Mutations in an antibody Fv directed at a bacterial PemK/MazF family toxin

The binder covered a surface of the toxin made up largely of strands, with adjoining loops and a short helix. Aliphatic side chains lay there alongside charged and polar ones. The target belongs to a type II toxin-antitoxin system, and the binder was an antibody Fv. None of the designs was made or assayed, and all structures and binding effects are computational predictions.

Target sequence: MHSGEIVLVDLVQSDGKTKRRPALLLRQMPPFNDWLLCGVSTQLHQEVAGFDIPLSSGQAYFKETGLLKDSIIRLGFLAVLPSRQIIGKIGTVPSEVISLALERLSLHLKP

Starting design: VH: EVQLVESGGGLVQPGGSLRLSCAASGFTISDYDIHWVRQAPGKGLEWVASIDLGKGSTSYADSVKGRFTISADTSKNTAYLQMNSLRAEDTAVYYCARLDKDAFDYWGQGTLVTVSS VL: DIQMTQSPSSLSASVGDRVTITCRASQSIYFLVAWYQQKPGKAPKLLIYSANKLYSGVPSRFSGSRSGTDFTLTISSLQPEDFATYYCQQSLDGTLTFGQGTKVEIK

In silico complex, binder last:
Amino acid sequence: MHSGEIVLVDLVQSDGKTKRRPALLLRQMPPFNDWLLCGVSTQLHQEVAGFDIPLSSGQAYFKETGLLKDSIIRLGFLAVLPSRQIIGKIGTVPSEVISLALERLSLHLKP
Amino acid sequence: EVQLVESGGGLVQPGGSLRLSCAASGFTISDYDIHWVRQAPGKGLEWVASIDLGKGSTSYADSVKGRFTISADTSKNTAYLQMNSLRAEDTAVYYCARLDKDAFDYWGQGTLVTVSS
Amino acid sequence: DIQMTQSPSSLSASVGDRVTITCRASQSIYFLVAWYQQKPGKAPKLLIYSANKLYSGVPSRFSGSRSGTDFTLTISSLQPEDFATYYCQQSLDGTLTFGQGTKVEIK
């Protein structure tokens, strides 16, 4: 597993039910190398402009993401999970997309 | 060695109650999802209920919702299925199984529940 | 709920035959399909997980594949111990559903 992979994970929804959803692997966290990841959502109207990253089915790399339709990388929807809870990979984003995600998160966390 | 052992099956009248146990060994139940799957005589497999102790969540099939309760005792490494208001259509072999990511990799031997007058 | 439509419900085959069993999901479920073998009076046994990954200790004559929402279990050369009932199962949502089963019988 590498940063920039899109994987399936179980995330608890607001109604308390667990659903398997895509997530972007961001970075391994010390000391146990658990994965920091963020949710990927098809709810396009929830995009926070200038923060979240849209993934359009019209982009050349979209096929490599393994996503089924237009989506948003939700940078505010974070979790840290051990590798055993990551079900498997469905695709990847380009290096510039993962770099943008990490840059935006870093800027947000530094007041 | 990973092992799951069901117990508590038997004959019960309609409207009655029964509690099944699933004793786990070789792994810690809080690290996995534990599920109950049943099979009526001569029929296919039917998912019944699940518990994920790590996430603190439970789920139930519509056919048992409100009547069955899945629970666990981590000190005994055991999951339970409390079955209330039993009906003839609940007659089945009940398996407990461990979900490892996306598949049931270990199953118990099953325990028979018969609901009959 | 996600329906898994398994076909055929039964088939007859000879030792050495190539056998295929299919499941169709009622919606996209990515790779989240498992295949199980069950013999009478026994618990199911995992064969394939994540659509195409062979579980440890399962003979290489078993394989799985995916095309969109169609999933296939293949036995490349049927052996005497392979006469059993086979089930597919989806694991996308918390209400895990099984296909109806396929009984493989000796011809």
């Amino acid at each position: 597993m590498h940063s920039g992979e899109i994987v399936l994970v179980d995330l608890v929804q607001s109604d308390g039910k667990t659903k398997r959803r895509p997530a972007l692997l961001l970075r391994q966290m010390p000391p146990f190398n658990d994965w920091l990841l963020c949710g990927v959502s098809t709810q396009l109207h929830q995009e926070v402009a200038g923060f979240d990253i849209p993934l359009s089915s019209g982009q050349a790399y979209f096929k490599e993401t393994g996503l089924l339709k237009d989506s948003i990388i939700r940078l505010g929807f974070l979790a840290v999970l051990p590798s055993r809870q990551i079900i498997g990979k469905i695709g990847t984003v380009p290096s510039e997309v993962i770099s943008l995600a990490l840059e935006r998160l870093s800027l947000h966390l530094k007041p | 060695e990973v092992q799951l052992v069901e117990s508590g099956g038997g004959l019960v009248q309609p409207g009655g109650s029964l509690r099944l146990s699933c004793a786990a060994s070789g792994f810690t139940i809080s690290d996995y999802d534990i599920h109950w799957v049943r099979q009526a005589p001569g029929k296919g497999l039917e998912w019944v209920a699940s518990i994920d102790l790590g996430k603190g969540s439970t789920s139930y099939a519509d056919s048992v919702k409100g009547r069955f309760t899945i629970s666990a005792d981590t000190s005994k490494n055991t999951a339970y299925l409390q079955m209330n208001s039993l009906r003839a259509e609940d007659t089945a072999v009940y398996y407990c199984a461990r979900l490892d990511k996306d598949a049931f990799d270990y199953w118990g031997q099953g325990t028979l529940v018969t609901v009959s007058s | 709920d996600i329906q898994m439509t398994q076909s055929p419900s039964s088939l007859s085959a000879s030792v050495g035959d190539r056998v295929t069993i299919t499941c169709r999901a009622s919606q996209s479920i990515y790779f989240l399909v498992a295949w199980y073998q069950q013999k009478p009076g026994k618990a199911p046994k995992l064969l394939i997980y994540s659509a195409n990954k062979l579980y440890s200790g399962v003979p290489s004559r078993f394989s799985g594949s995916r095309s969109g929402t169609d999933f296939t279990l293949t036995i490349s050369s049927l052996q005497p111990e392979d006469f059993a009932t086979y089930y597919c199962q989806q694991s996308l949502d918390g209400t895990l559903t099984f296909g109806q089963g396929t009984k493989v019988e000796i011809k």

Heavy- and light-chain residues carry the prefixes H: and L: and are numbered sequentially along each chain; residues without a prefix belong to the target. Initially, CDR-L1 lay across L8, R20, L68, I87, G88 and I90, CDR-L3 met R20, and CDR-H3 reached R20, R84, I86 and I87. Each variant was built on the running best and compared with it.

The first variant combined H:K55R in CDR-H2 with H:L99E in CDR-H3 and was predicted to bind more tightly than the start. H:K55 had only grazed D10 and T18, whereas the arginine packed against D10, V12 and T18 and hydrogen-bonded to Q85. H:L99 had made no lasting contact, but the glutamate formed a salt bridge with R20. Both changes suited this polar patch, although their contributions could not be separated. This variant became the running best.

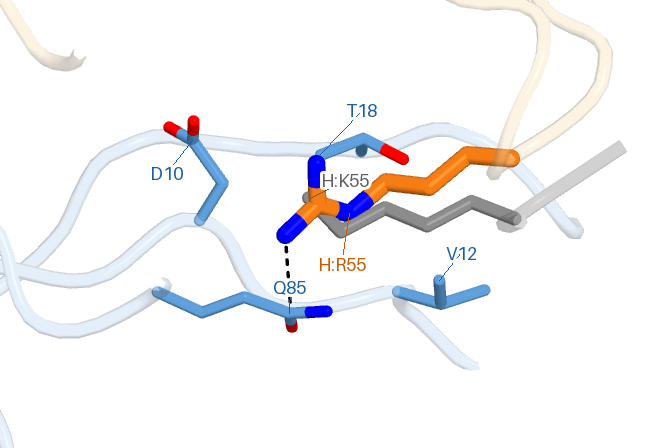
H:K55R beside D10, V12, T18 and Q85, with the old side chain in gray, the new one in orange and target residues in blue. Dashes in these pictures mark polar contacts in a single prediction; a bond that most other predictions lack is treated as absent in the text.

With H:E99R, predicted affinity fell sharply. The glutamate had paired with R20, and the arginine variant could not be placed reliably on the target. Replacing an attraction with two neighboring positive charges was the likely cause.

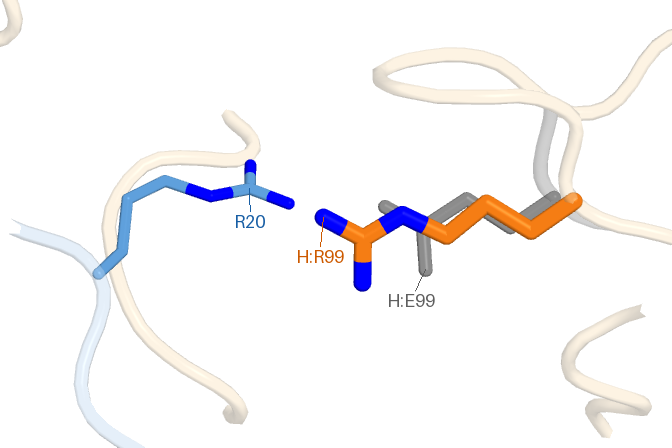
H:E99R shown with target residue R20.

H:K101Q, in CDR-H3, scored below the running best. H:K101 had packed against R84 and hydrogen-bonded to the backbone of I86, while its own backbone bonded to R20. Glutamine only brushed R20, R84, I86 and I87. Being shorter and uncharged, it probably could not reproduce the lysine's reach and hydrogen bonding.

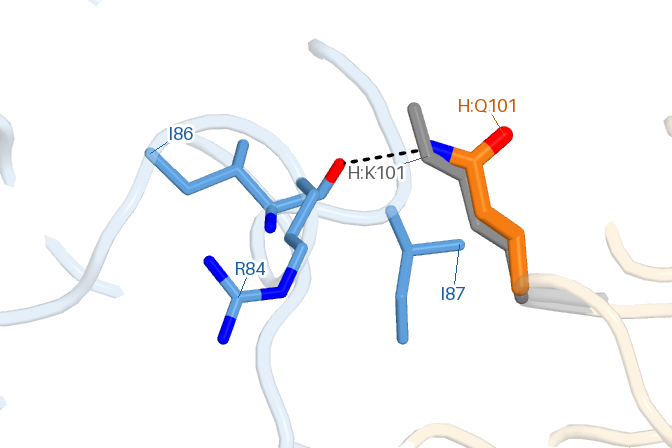
H:K101Q shown with R84, I86 and I87.

In CDR-L3, L:L92I produced a large predicted loss. The leucine had made only glancing contact with R20. The isoleucine formed a backbone-to-backbone hydrogen bond with that residue, and L:S91 gained a hydrogen bond to it, while H:R55 lost its packing on T18. These shifts did not readily account for so large a loss.

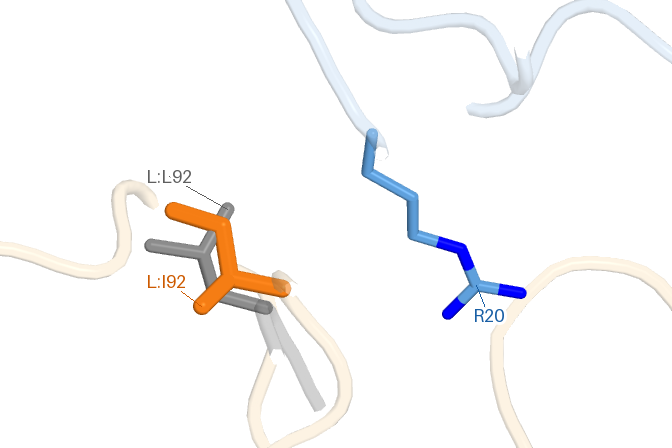
L:L92I shown with R20.

The CDR-L1 mutation L:S28T was predicted to bind much more weakly. Serine and threonine both packed against L68, so the contacts left the result unexplained.

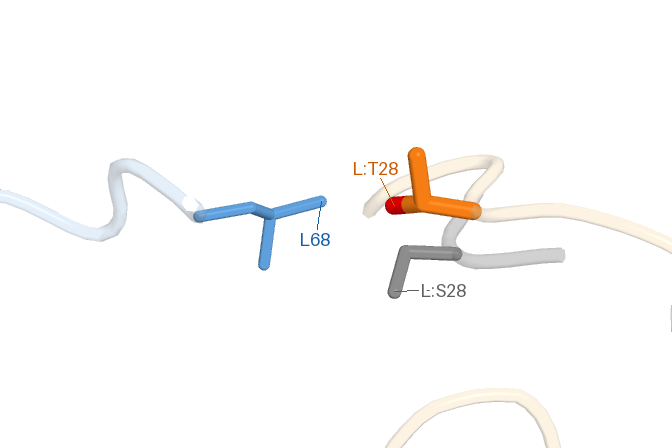
L:S28T shown with L68.

L:F31M, in the same loop, scored far below the running best. The phenylalanine had rested on L8, I87, G88 and I90, and with methionine no dependable binding orientation emerged. Glycine has no side chain, so G88 probably leaves a shallow floor that a flat ring covers better than a flexible chain.

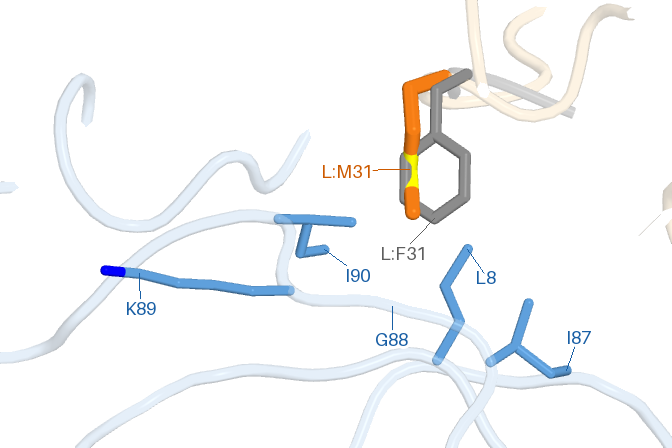
L:F31M shown with L8, I87, G88, K89 and I90.

For L:F31I, the predicted loss was also large. The ring's packing around G88 gave way to an uncertain placement of the binder. Isoleucine is strongly hydrophobic but shorter and branched, which suggested that this patch required shape as well as nonpolar character.

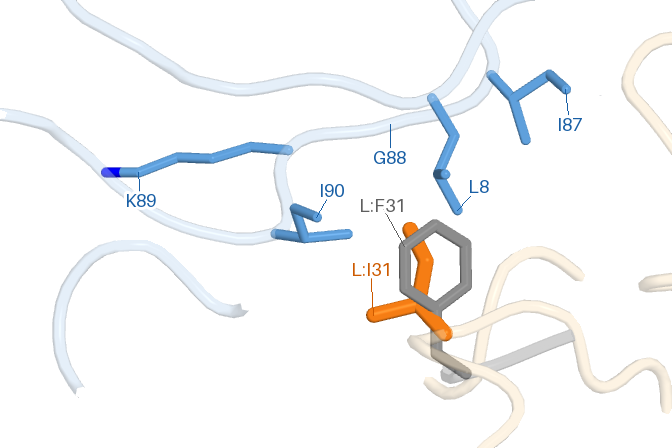
L:F31I shown with L8, I87, G88, K89 and I90.

When H:K101S was paired with L:S91D, predicted affinity dropped steeply. The lysine had engaged R20, R84 and I86, and the backbone of L:S91 had bonded to R20; the variant had no well-defined pose. Serine presumably lacked the lysine's reach, and an added acid near R20 did not rescue the pair, though either mutation could have contributed to the loss.

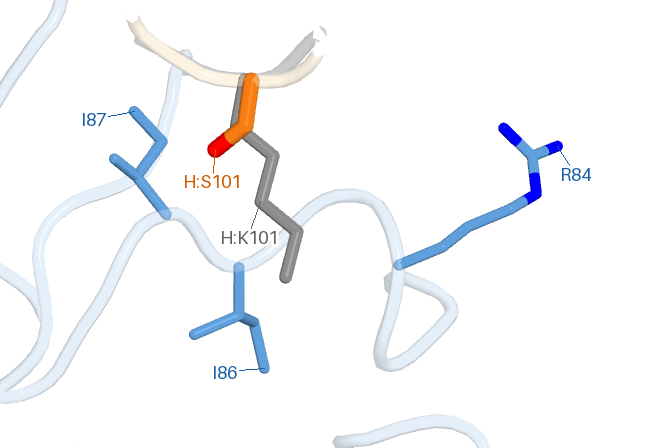
H:K101S shown with R84, I86 and I87.

The combination of H:E99K and L:F31L was predicted to bind far more weakly. It removed both the acid that paired with R20 and the ring over G88, and the complex could not be modelled with confidence. Lysine probably repelled R20, but its effect was inseparable from that of the leucine.

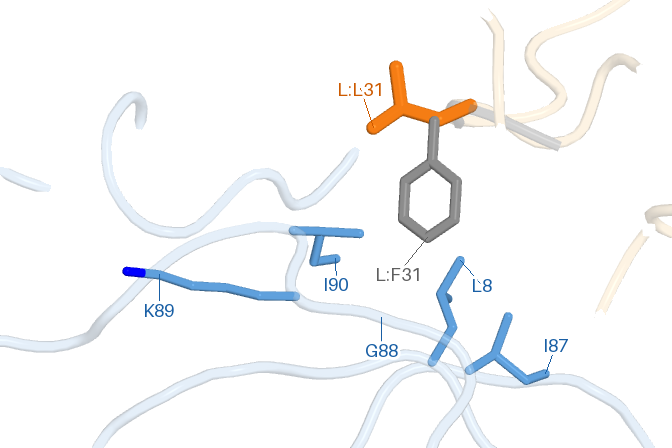
L:F31L, with the variant laid onto the earlier design's pose, beside L8, I87, G88, K89 and I90.

H:R55E together with L:F31I gave a large predicted loss. The arginine had lain against D10, V12 and T18 and bonded to Q85, but the variant found no reliable fit. Glutamate might be repelled by D10. However, L:F31I had been very costly alone, so the pair said little about H:55.

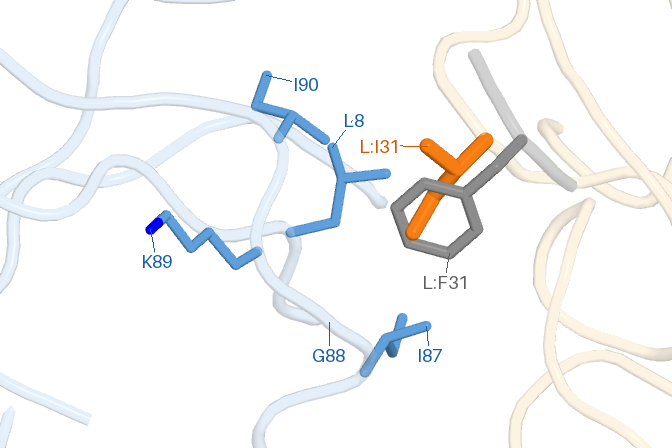
L:F31I shown with L8, I87, G88, K89 and I90.

L:L32I, in CDR-L1, lowered predicted affinity greatly. The leucine had packed against L8 and R20, whereas isoleucine kept only L8, and L:S91 gained a hydrogen bond to R20. Moving the branch closer to the backbone may have spoiled the local fit despite the unchanged size.

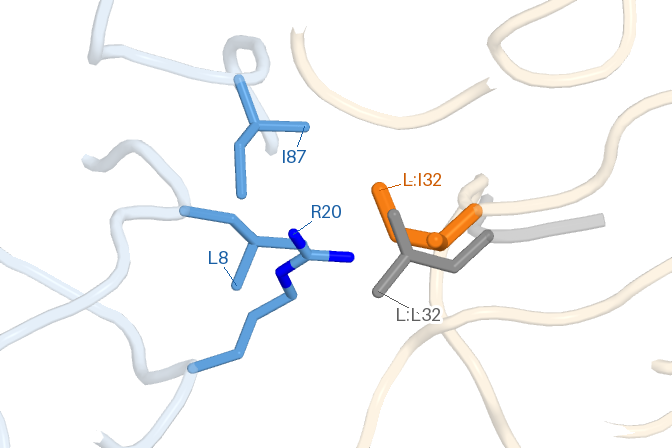
L:L32I shown with L8, R20 and I87.

A variant carrying H:R55Y and L:F31H scored far below the running best. No trustworthy pose replaced the arginine's contacts around D10 or the phenylalanine's around G88. Tyrosine lacks the charge that complements D10, and histidine, although aromatic, is smaller and more polar than phenylalanine. Either difference could have mattered.

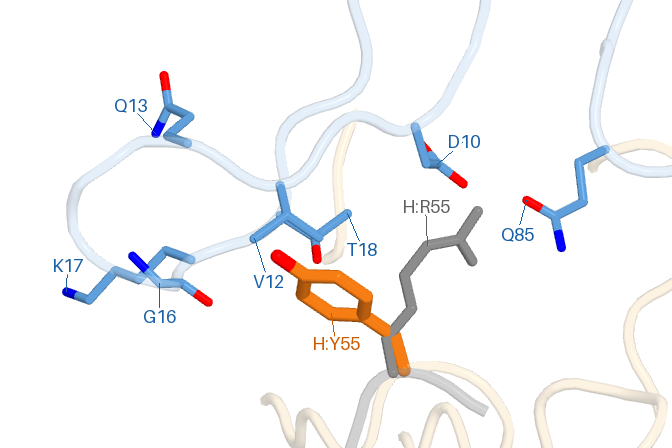
H:R55Y, with the variant laid onto the earlier design's pose, beside D10, V12, Q13, G16, K17, T18 and Q85.

Combining L:S28N with L:L32I led to a steep predicted loss. Asparagine packed on L68 as serine had, isoleucine this time retained both L8 and R20, and L:S91 again gained a hydrogen bond to R20. The contacts offered no explanation, and they cast doubt on lost R20 packing as the reason L:L32I had fared poorly alone.

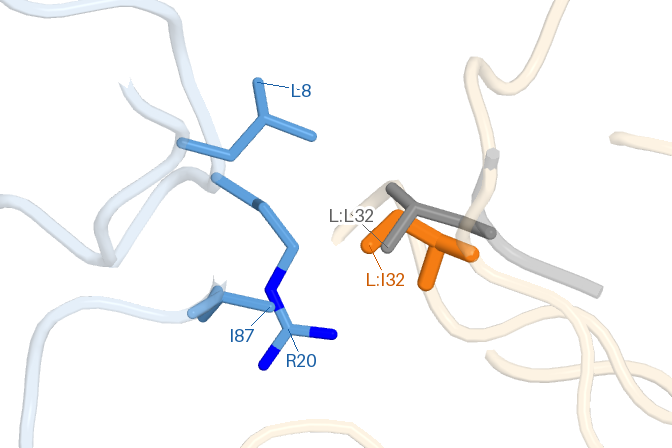
L:L32I shown with L8, R20 and I87.

With L:Y30D and L:F31L, binding was predicted to be much weaker. L:Y30 had covered L8, L68 and I90 next to the phenylalanine, and without the two rings the binder's position was uncertain. A short, charged aspartate would be expected to suit these aliphatic residues poorly, although its own effect was not isolated.

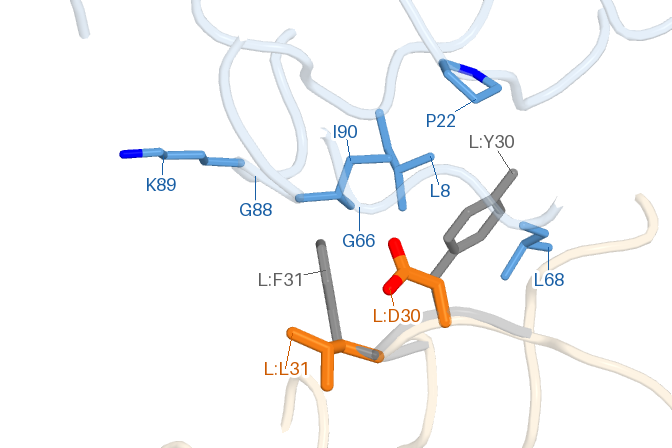
L:Y30D and L:F31L, with the variant laid onto the earlier design's pose, beside L8, P22, G66, L68, G88, K89 and I90.

Predicted affinity fell heavily for L:F31D with L:L92W. The variant exchanged the ring on the hydrophobic patch for a charge and put a bulky side chain where leucine had skimmed R20. It yielded no convincing pose. The cost of burying aspartate was a plausible cause, and the role of tryptophan remained unresolved.

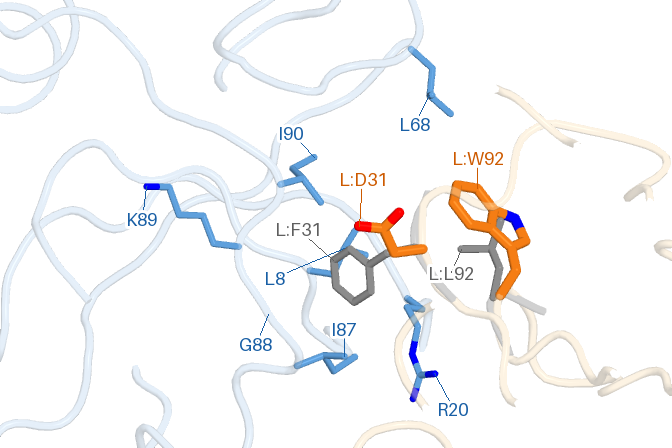
L:F31D and L:L92W, with the variant laid onto the earlier design's pose, beside L8, R20, L68, I87, G88, K89 and I90.

H:E99K combined with L:F31I scored far below the running best. The salt-bridging acid and the ring over G88 were both gone, and the binding mode was left undetermined. This agreed with the result for L:F31I alone and gave no separate measure of the lysine.

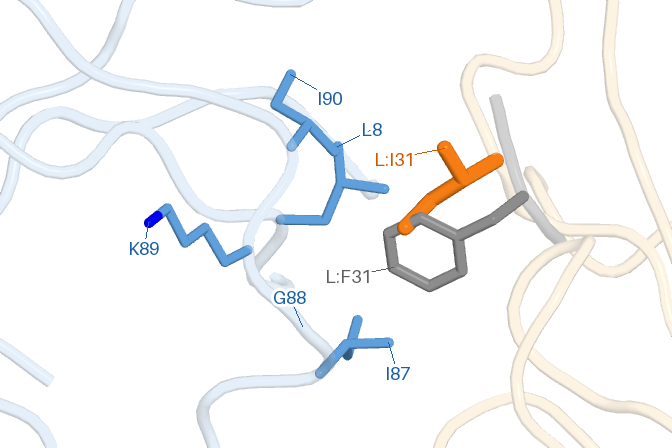
L:F31I shown with L8, I87, G88, K89 and I90.

H:G54Y, in CDR-H2, produced a predicted gain. Glycine had made no persistent contact, whereas tyrosine packed against Q85 in the short helix. The backbone of H:D31 also gained a hydrogen bond to R84, while H:D52 came close to the like-charged D10. The added contact with the helix apparently outweighed any repulsion, and this variant became the running best.

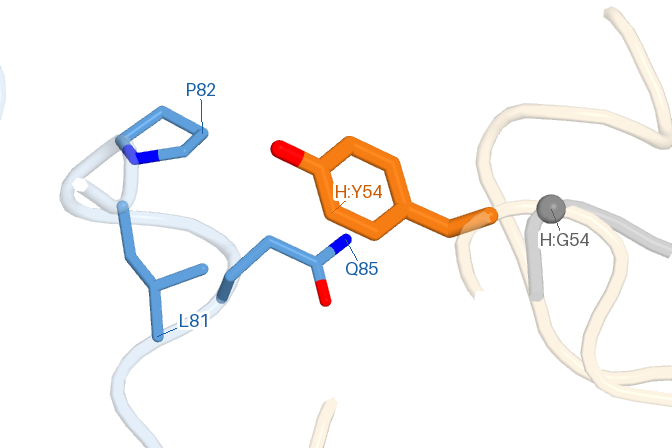
H:G54Y shown with L81, P82 and Q85.

The best design overall carried H:G54Y, H:K55R and H:L99E with an unchanged light chain. It had a confidently modelled interface and was predicted to bind much more tightly than the start.

Final design: VH: EVQLVESGGGLVQPGGSLRLSCAASGFTISDYDIHWVRQAPGKGLEWVASIDLYRGSTSYADSVKGRFTISADTSKNTAYLQMNSLRAEDTAVYYCAREDKDAFDYWGQGTLVTVSS VL: DIQMTQSPSSLSASVGDRVTITCRASQSIYFLVAWYQQKPGKAPKLLIYSANKLYSGVPSRFSGSRSGTDFTLTISSLQPEDFATYYCQQSLDGTLTFGQGTKVEIK

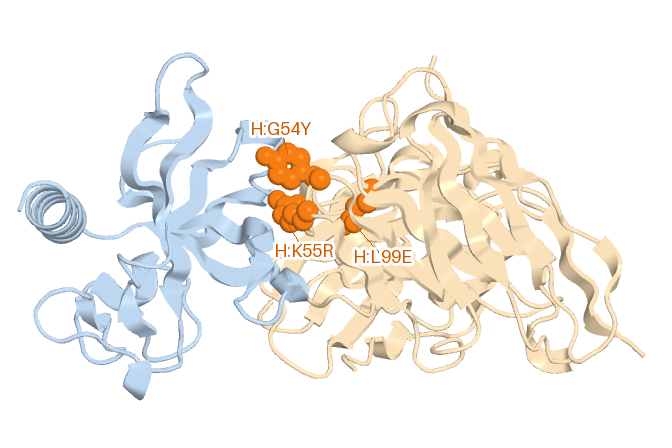
The whole final complex, with the target in pale blue, the binder in pale orange and the side chains that differ from the start as orange spheres.

Against this target, the predictions favored aromatic cover for the hydrophobic patch of L8, L68, I87, G88 and I90. The evidence was strongest for phenylalanine at L:31, where every replacement came with a large predicted loss; L:Y30 packed beside it but was never changed alone. Around R20, they favored glutamate at H:99, backbone hydrogen bonds from H:K101 and L:S91, and a long lysine side chain at H:101 reaching the backbone of I86. Near D10 and the helix, they favored tyrosine at H:54 against Q85 and arginine at H:55 bonding to Q85 and the backbone of D10, although the arginine's benefit was seen only together with H:E99. H:D33 and H:D52 remained near D10, and the effect of those like charges was not examined.

The predictions argued against a positive charge at H:99, a shorter side chain at H:101 and loss of the phenyl ring at L:31. They also favored keeping serine at L:28 and leucine at L:32 and L:92, where even conservative changes to β-branched residues brought large predicted losses.